# Tuning a minibinder against a Pseudomonas tetratricopeptide repeat protein

A cysteine sits in the middle of this binding site, on a helix with acidic residues toward one end and a histidine and a glutamine toward the other. The target is a Pseudomonas tetratricopeptide repeat protein, possibly just one domain of it, and the binder is a 64-residue miniprotein. None of these binders has been made or assayed, so all structures and binding effects are predictions.

Target: MQHWKRTIEQANRCFNLGEWVEARELYLQALALAQVLFERWADVDEAVAACVISHHNLADLHLSLDQPEESAEYLCAIHQHLLRTMQDQRLPPALREAALRHSSSEHTRSSLQRHSAATSGLFYGAH

Starting binder: VVFDFDDDDDDAADVFRRVIRAVKDEEEARPILISFLRYRRRKGKKVSPRLFEVLINTYFSLFR

Co-folded model of the target and the binder:
Amino acid sequence: MQHWKRTIEQANRCFNLGEWVEARELYLQALALAQVLFERWADVDEAVAACVISHHNLADLHLSLDQPEESAEYLCAIHQHLLRTMQDQRLPPALREAALRHSSSEHTRSSLQRHSAATSGLFYGAH
Amino acid sequence: VVFDFDDDDDDAADVFRRVIRAVKDEEEARPILISFLRYRRRKGKKVSPRLFEVLINTYFSLFR
């Protein structure tokens, strides 16, 4: 959790400075960390949120660089991942329900995820 | 597959909606979305933030 948050914060700093290559590398590292920890994270909503935010940050980066097909690939990937998680009977029910909650709130929100929204939890569960 | 689009974002969105509604599963629909975006970019046509949002939301609405 803390390593992922630090990586995202570093990536956001690079993005805000216009250091696109470094920002992308850090966002990819955050994505990889979220994927490795997905089933091992103590809080299921944090596990799902980290994956969602990591994909959305890359989608926003690519869209800001006028690369819409790359942006769409990340958005489609996380959408499919959440749908597969909801349907995977081998996964814990709490994780499947967290994936369901996040899949219902994901549309039209891609530009809102670049900053540390996961630290609040409000975006994914508070409504 | 080559899409015959004009430059109006609303017309492009309408064509995409018609094409994607004929497709019944996400694995078939995802390449169509990506190809549509790639084709517009290769032809020098802009994918505005408004058009992008419409295309993405259309795709998501089919596979909720």
């Amino acid at each position: 959790m803390q390593h992922w948050k630090r990586t995202i914060e570093q990536a956001n700093r690079c993005f805000n400075l216009g250091e696109w290559v470094e920002a992308r590398e850090l966002y990819l590292q955050a994505l990889a960390l979220a994927q490795v920890l997905f089933e091992r994270w103590a809080d299921v909503d944090e596990a799902v949120a980290a994956c969602v935010i990591s994909h959305h940050n890359l989608a926003d980066l690519h869209l800001s660089l006028d690369q819409p097909e790359e942006s769409a690939e990340y958005l489609c990937a996380i959408h499919q991942h959440l749908l597969r998680t909801m349907q995977d009977q081998r996964l814990p029910p709490a994780l499947r329900e967290a994936a369901l909650r996040h899949s219902s709130s994901e549309h039209t929100r891609s530009s809102l995820q670049r900053h540390s929204a996961a630290t609040s939890g409000l975006f994914y569960g508070a409504h | 597959v080559v899409f015959d689009f004009d430059d109006d974002d609303d017309d492009a969105a309408d064509v995409f909606r018609r094409v994607i509604r004929a497709v019944k599963d996400e694995e078939e629909a995802r390449p169509i979305l990506i190809s549509f975006l790639r084709y517009r970019r290769r032809k020098g046509k802009k994918v505005s933030p408004r058009l992008f949002e419409v295309l993405i939301n259309t795709y998501f609405s089919l596979f909720r």

That cysteine is the target's Cys76. The binder's second helix runs along the target from Gln80 to Asp66, while its third covers Leu63, Ala72, Leu75 and His79. Swaps are always in the binder, and each mutant is built on and compared with the incumbent, the best design so far.

## Phe60Tyr

Phe60, in the third helix, lies against the target's Leu75, His79, Glu106 and His107. The swap improves predicted engagement over the starting design and is carried forward.

Tyr60 keeps most of that packing and hydrogen-bonds to the backbone of Leu75, while the binder's Tyr59 gains contact with His79. The added hydroxyl probably helps by finding a polar partner without sacrificing the ring.

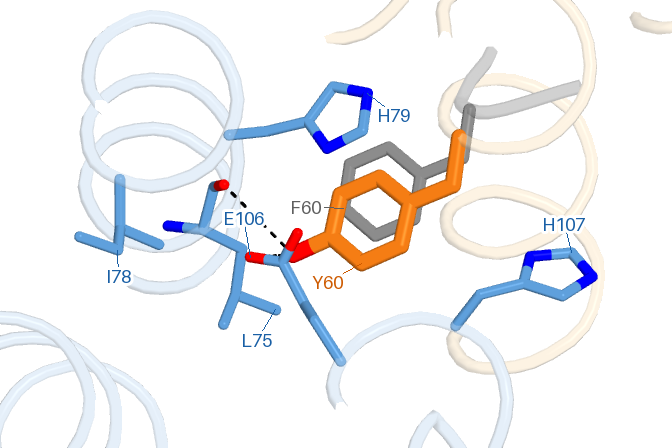
Phe60Tyr beside the target's Leu75, His79 and Glu106, with the old side chain gray, the new one orange and target residues blue. Each close-up shows one of several predicted models, with close polar atoms joined by dashes; some don't hold up in repeat predictions, and the text doesn't count them.

## Tyr60Arg/Phe63Asn

Tyr60 makes the contacts just described, and Phe63, in the binder's tail, hydrogen-bonds through its backbone to the target's His79. Predicted recognition is far poorer in this mutant, so the incumbent stays.

The complex cannot be modelled reliably. Replacing two aromatics with polar side chains may strip too much packing from this end, though neither swap can be blamed alone.

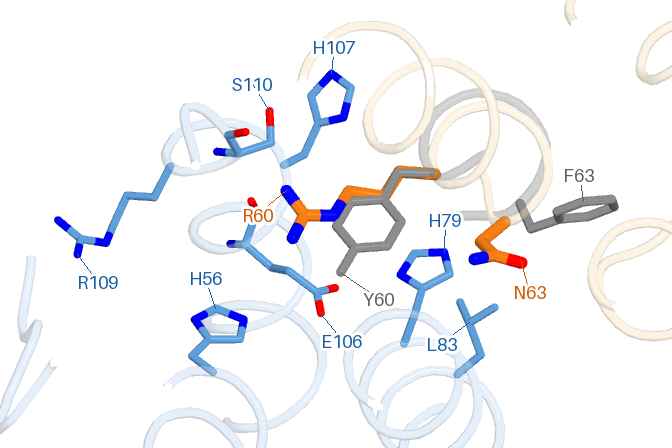
Tyr60Arg/Phe63Asn laid onto the incumbent's pose, near the target's His79, Leu83 and Glu106.

## Glu53Thr

Glu53, in the third helix, only grazes the target's Ser110, Ser111 and Gln113. The mutant is predicted to bind about as well as the incumbent and is not kept.

Thr53 settles against Ser110, but a small contact at the rim seems to count for little.

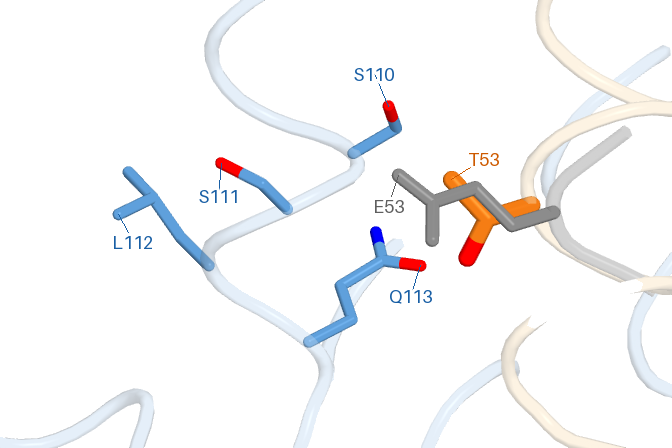
Glu53Thr near the target's Ser110, Ser111 and Gln113.

## Glu26Ala/Leu37Ile

In the second helix, Glu26 rests against the target's Gln80, and Leu37 against Pro68 and Glu69. The model expects binding to rise sharply, and this becomes the incumbent.

Ala26 hydrogen-bonds to Gln80 through its backbone, Ile37 keeps the leucine's partners, and the binder's Arg41 adds a salt bridge to Asp66. Shedding a negative charge near an acidic surface could help, as could a better-seated helix, but the swaps are not tested separately.

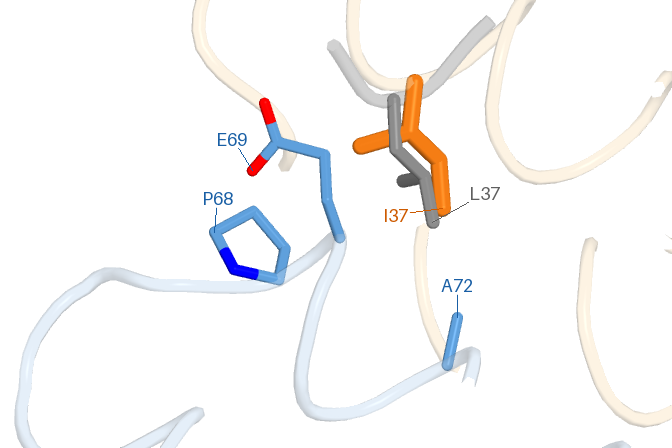
Leu37Ile against the target's Pro68, Glu69 and Ala72.

## Ala26Gly/Arg30Asn/Leu33Ile

Ala26 has its backbone bond to the target's Gln80. Arg30 forms a salt bridge with Glu73, lies along Cys76 and Ala77, and hydrogen-bonds to Gln80, while Leu33 skims Ala72 and Cys76. The prediction flags a large affinity loss, and the mutant is dropped.

No dependable binding arrangement emerges. Glycine and asparagine are poor helix formers, so the second helix may be weakened just where it meets the target.

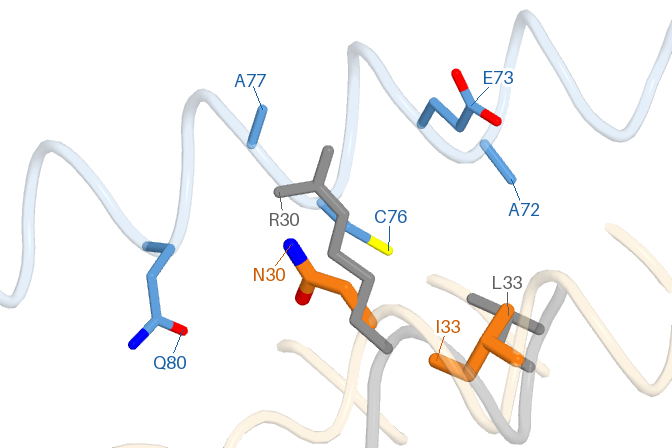
Arg30Asn and Leu33Ile facing the target's Ala72, Glu73, Cys76 and Gln80.

## Glu53Leu/Tyr60Arg/Arg64Ala

Glu53 now has no stable partner, Tyr60 bonds to the target's Leu75 and lies against His79 and Glu106, and the terminal Arg64 brushes Leu83 and Ser104. Modelled engagement is reduced, so the incumbent stands.

Leu53 reaches Leu112, and Ala64 remains marginal. Arg60 still meets His79 and Glu106 but loses Leu75 entirely, which makes it the likeliest culprit.

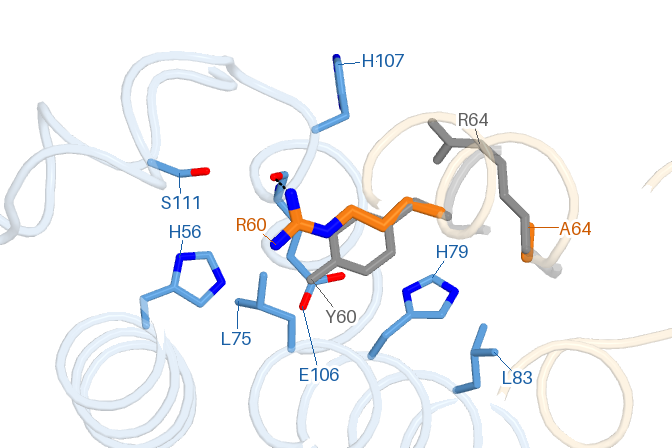
Tyr60Arg and Arg64Ala near the target's Leu75, His79, Leu83 and Glu106.

## Arg41Val

Arg41, in the second helix, forms salt bridges with the target's Asp66 and Glu69, hydrogen-bonds to the Asp66 backbone and leans on Pro68. With valine here, predicted recognition is far poorer, and the swap is discarded.

The model no longer places the binder with any confidence. Valine has neither the reach nor the charge for this acidic patch, and this single swap suggests that Arg41 is an anchor.

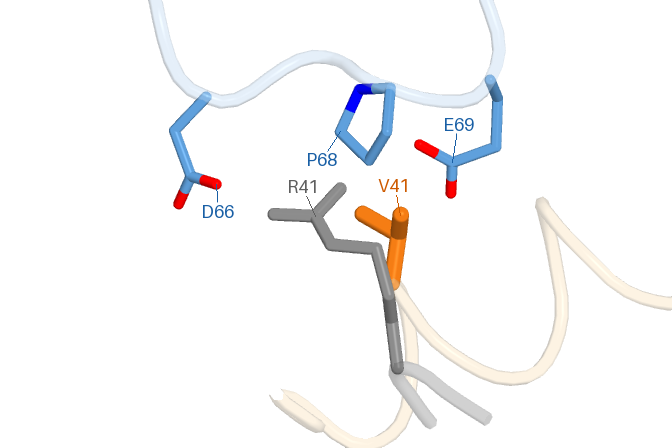
Arg41Val laid onto the incumbent's pose, by the target's Asp66, Pro68 and Glu69.

## Arg30Gln/Pro31Lys/Glu53Ala

Arg30 spans the target's Glu73, Cys76, Ala77 and Gln80, whereas Pro31 and Glu53 make no lasting contact. This mutant is predicted to be a better binder and takes over as incumbent.

Gln30 gives up the Glu73 salt bridge but retains Cys76 and the Gln80 hydrogen bond. Lys31 and Ala53 stay off the target. Elsewhere, the binder's Ala26 and Tyr59 gain contacts with Gln80, and Ile34 with Glu69. Removing a helical proline may contribute, though no swap is isolated.

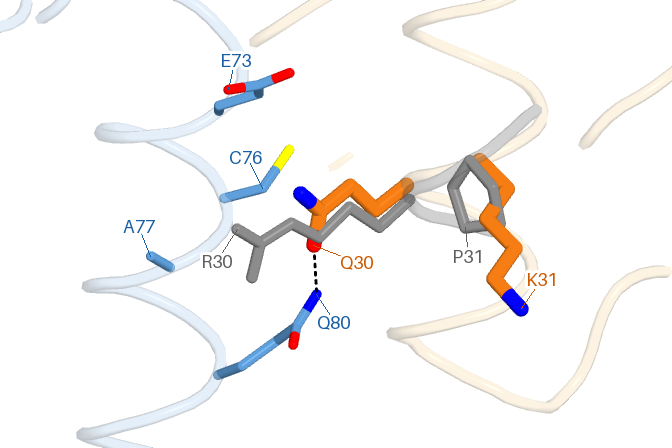
Arg30Gln and Pro31Lys near the target's Glu73, Cys76 and Gln80.

## Ile56Met

Ile56, in the third helix, covers the target's Ala72 and Leu75. The model expects binding to hold roughly level, and isoleucine stays.

Met56 covers the same patch. The binder's Leu33 and Val47 pick up Ala72 and Pro68 respectively, while Tyr60 loses its hold on Leu75. These shifts may cancel out, leaving either hydrophobic side chain acceptable.

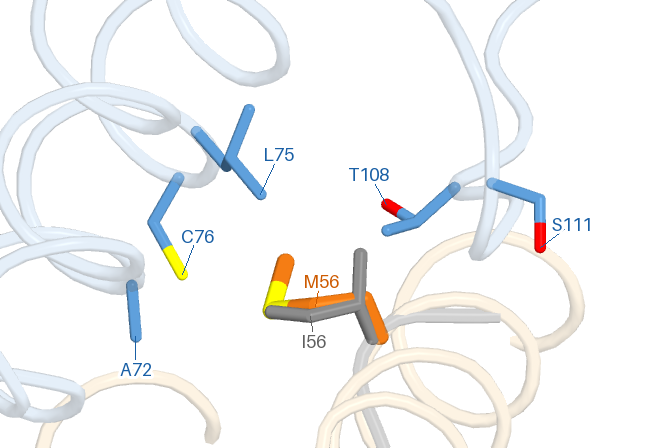
Ile56Met against the target's Ala72, Leu75 and Cys76.

## Arg41His/Phe63Leu

Arg41 grips the target's Asp66 and touches Pro68, and Phe63 has its backbone bond to His79. The predicted affinity loss is large, and both swaps are rejected.

His41 retains only Pro68, and Leu63 merely skims His79 and Leu83. The binder's Lys46 pairs with Asp66 instead, apparently without making up the difference. Histidine is shorter than arginine and mostly neutral, which fits the valine result, though the tail swap may also cost something.

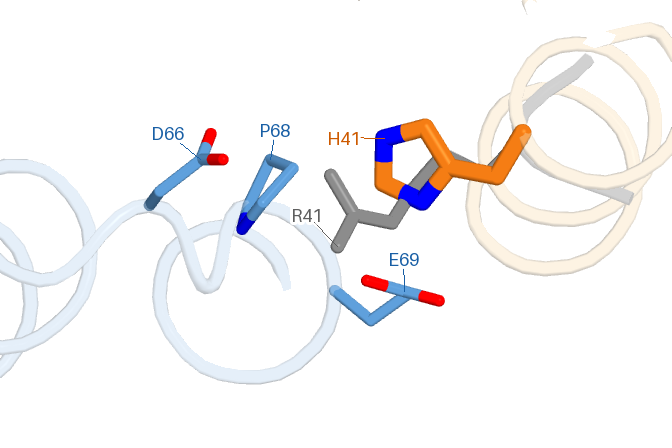
Arg41His beside the target's Asp66, Pro68 and Glu69.

## Ile34Val/Leu62Ala/Arg64Gln

Ile34, in the second helix, contacts the target's Glu69, Ala72 and Glu73. Leu62 has no regular partner, and Arg64 grazes Leu83 and His107. Predicted engagement improves, giving a new incumbent.

Val34 keeps both glutamates, and the binder's Leu33 takes over Ala72. Ala62 and Gln64 contribute little contact. A smaller residue at 34 may let the helix settle closer, but the credit belongs to the set.

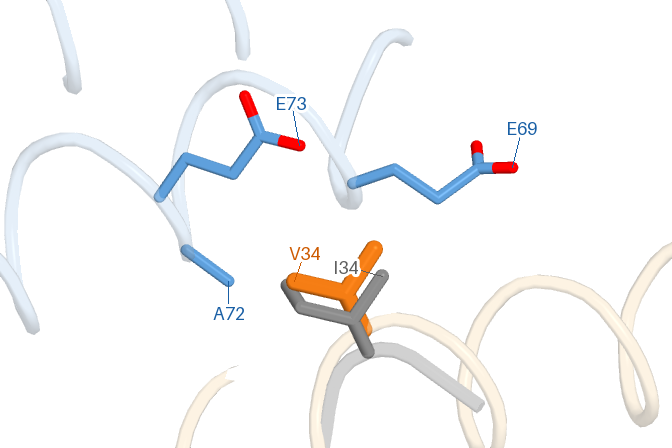
Ile34Val facing the target's Glu69, Ala72 and Glu73.

## Val34Phe

Val34 sits against the target's Glu69 and Glu73. Recognition is predicted to be far poorer with phenylalanine, so valine stays.

Phe34 meets Ala72 and Glu73, but the binder's Leu33 loses Ala72 and Arg41 loses its Glu69 salt bridge. The ring is probably too bulky here and disturbs the neighboring contacts.

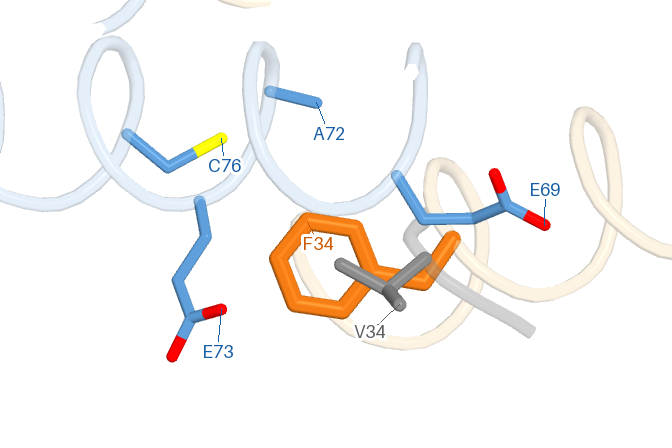
Val34Phe beside the target's Glu69, Ala72, Glu73 and Cys76.

## Glu27Thr/Arg38Asn/Tyr59Asn

Glu27 lightly touches the target's Gln80 and Arg84, and Arg38 lies against Glu69. Tyr59 covers Cys76 and His79 and hydrogen-bonds to Gln80. The mutant is a far worse binder in the model and is set aside.

Its placement is too uncertain to read contacts from. Losing the Tyr59 ring from the center of the site is a plausible cause, although the other swaps could share the blame.

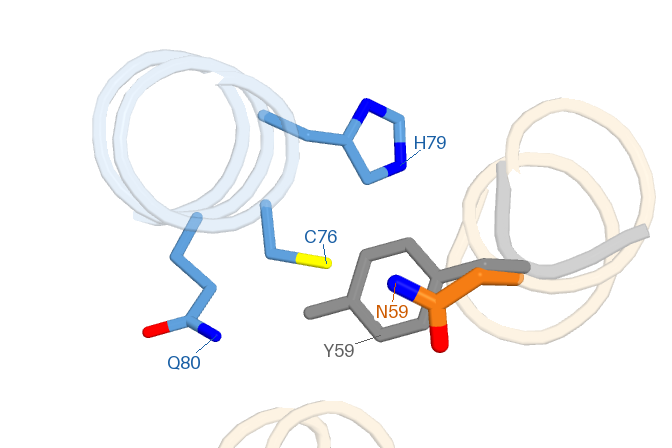
Tyr59Asn laid onto the incumbent's pose, near the target's Cys76, His79 and Gln80.

## Gln30Pro/Arg38Ala/Phe63Met

Gln30 touches the target's Cys76 and hydrogen-bonds to Gln80, Arg38 rests on Glu69, and Phe63 bonds to His79 through its backbone. The model expects binding to fall, so the incumbent remains.

All three new residues still touch those partners, but the hydrogen bonds from positions 30 and 63 disappear, as does Tyr60's bond to Leu75. Proline may strain the helix, and Ala38 removes a positive charge near the acidic patch.

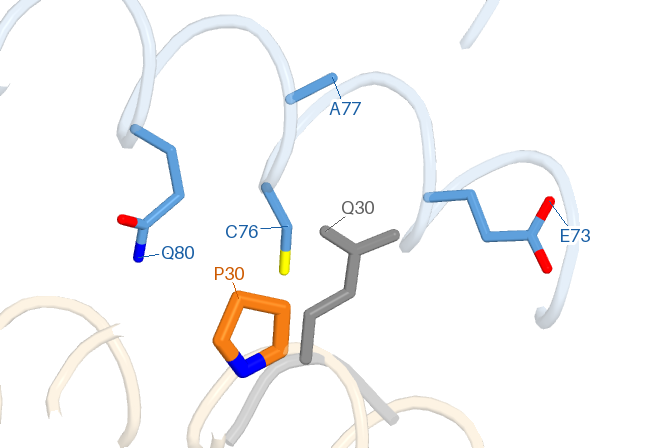
Gln30Pro facing the target's Glu73, Cys76 and Gln80.

## Asp25Asn/Pro49Lys

Neither Asp25, in a loop, nor Pro49, early in the third helix, has a steady partner on the target. Predicted affinity is essentially unchanged, and the pair is not adopted.

Asn25 stays clear and Lys49 just brushes the target's Leu63, so both are probably too peripheral to matter.

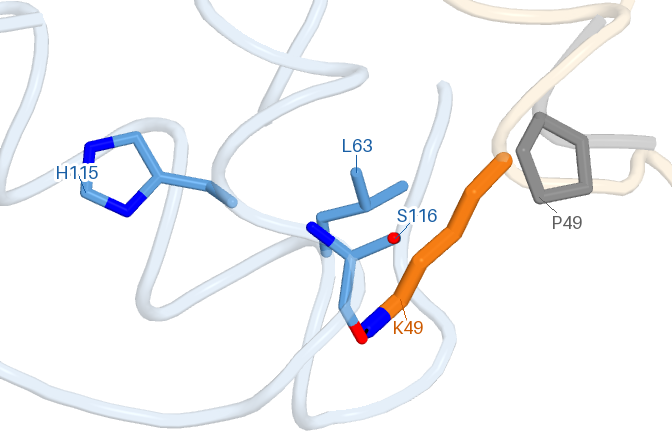
Pro49Lys near the target's Leu63, His115 and Ser116.

## Gln30Tyr/Asn57Trp/Tyr60Phe

Gln30 engages the target's Cys76 and Gln80, and Asn57 touches Ser110. Tyr60 bonds to the Leu75 backbone amid His79, Glu106, His107 and Ser110. Modelled engagement is greatly reduced, and the mutant is dropped.

Tyr30 extends to Glu73, and Trp57 to Ser111 and Arg114, yet positions 30 and 60 both lose their hydrogen bonds. The added bulk may fit badly, but the contacts alone do not explain so large a drop.

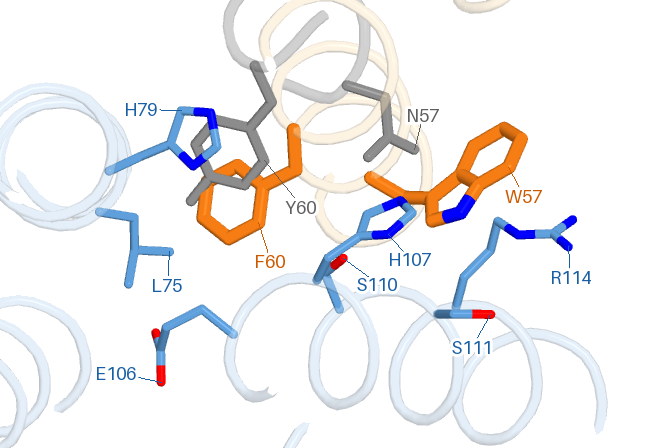
Tyr60Phe and Asn57Trp near the target's Leu75, His79, Ser110 and Arg114.

## Pro49Lys

Pro49 makes no consistent contact with the target. With this swap alone, predicted recognition about equals the incumbent's, and proline stays.

Lys49 finds no stable partner either, although the binder's Asn57 gains contact with His107. The position again looks peripheral.

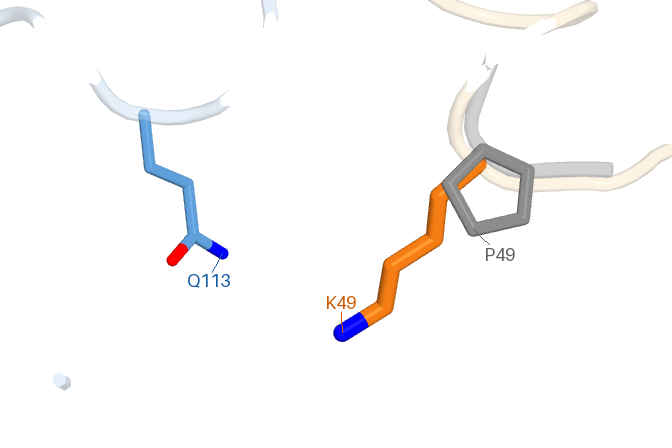
Pro49Lys near the target's Gln113.

## The resulting design

The best design overall is the incumbent that emerges from Ile34Val/Leu62Ala/Arg64Gln, which also carries Phe60Tyr, Glu26Ala/Leu37Ile and Arg30Gln/Pro31Lys/Glu53Ala. It is predicted to bind far better than the starting design, with a confidently modelled interface.

Final binder: VVFDFDDDDDDAADVFRRVIRAVKDAEEAQKILVSFIRYRRRKGKKVSPRLFAVLINTYYSAFQ

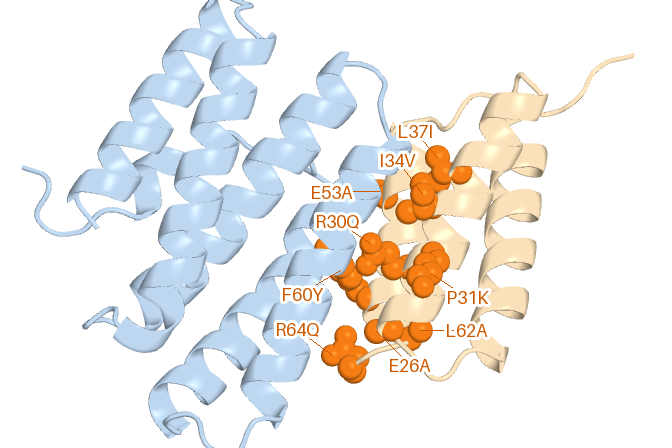
The final complex, with the target pale blue, the binder pale orange and side chains that differ from the start as orange spheres.

## What this target wants

The predictions favor arginine at binder position 41, long and charged enough to engage the target's Asp66 and Glu69. Behind it, they favor compact hydrophobic residues at 34 and 37, along the target's Pro68, Glu69 and Glu73.

The binder's Phe52 and an isoleucine or methionine at 56 cover the hydrophobic patch around the target's Ala72 and Leu75, though Phe52 is never varied. Tyrosine is favored at 60, where it can pack and also bond to the Leu75 backbone. Around the target's Cys76, His79 and Gln80, the favored set is the binder's Ala26, Gln30, Tyr59 and Phe63, combining packing with hydrogen bonds, although this evidence comes from combined swaps.

Binder positions 25, 49 and 53 look tolerant. The predictions argue against a short, neutral residue at 41 or a bulky ring at 34 and, less directly, against helix breakers in the second helix or the loss of the aromatic rings at 59 and 60.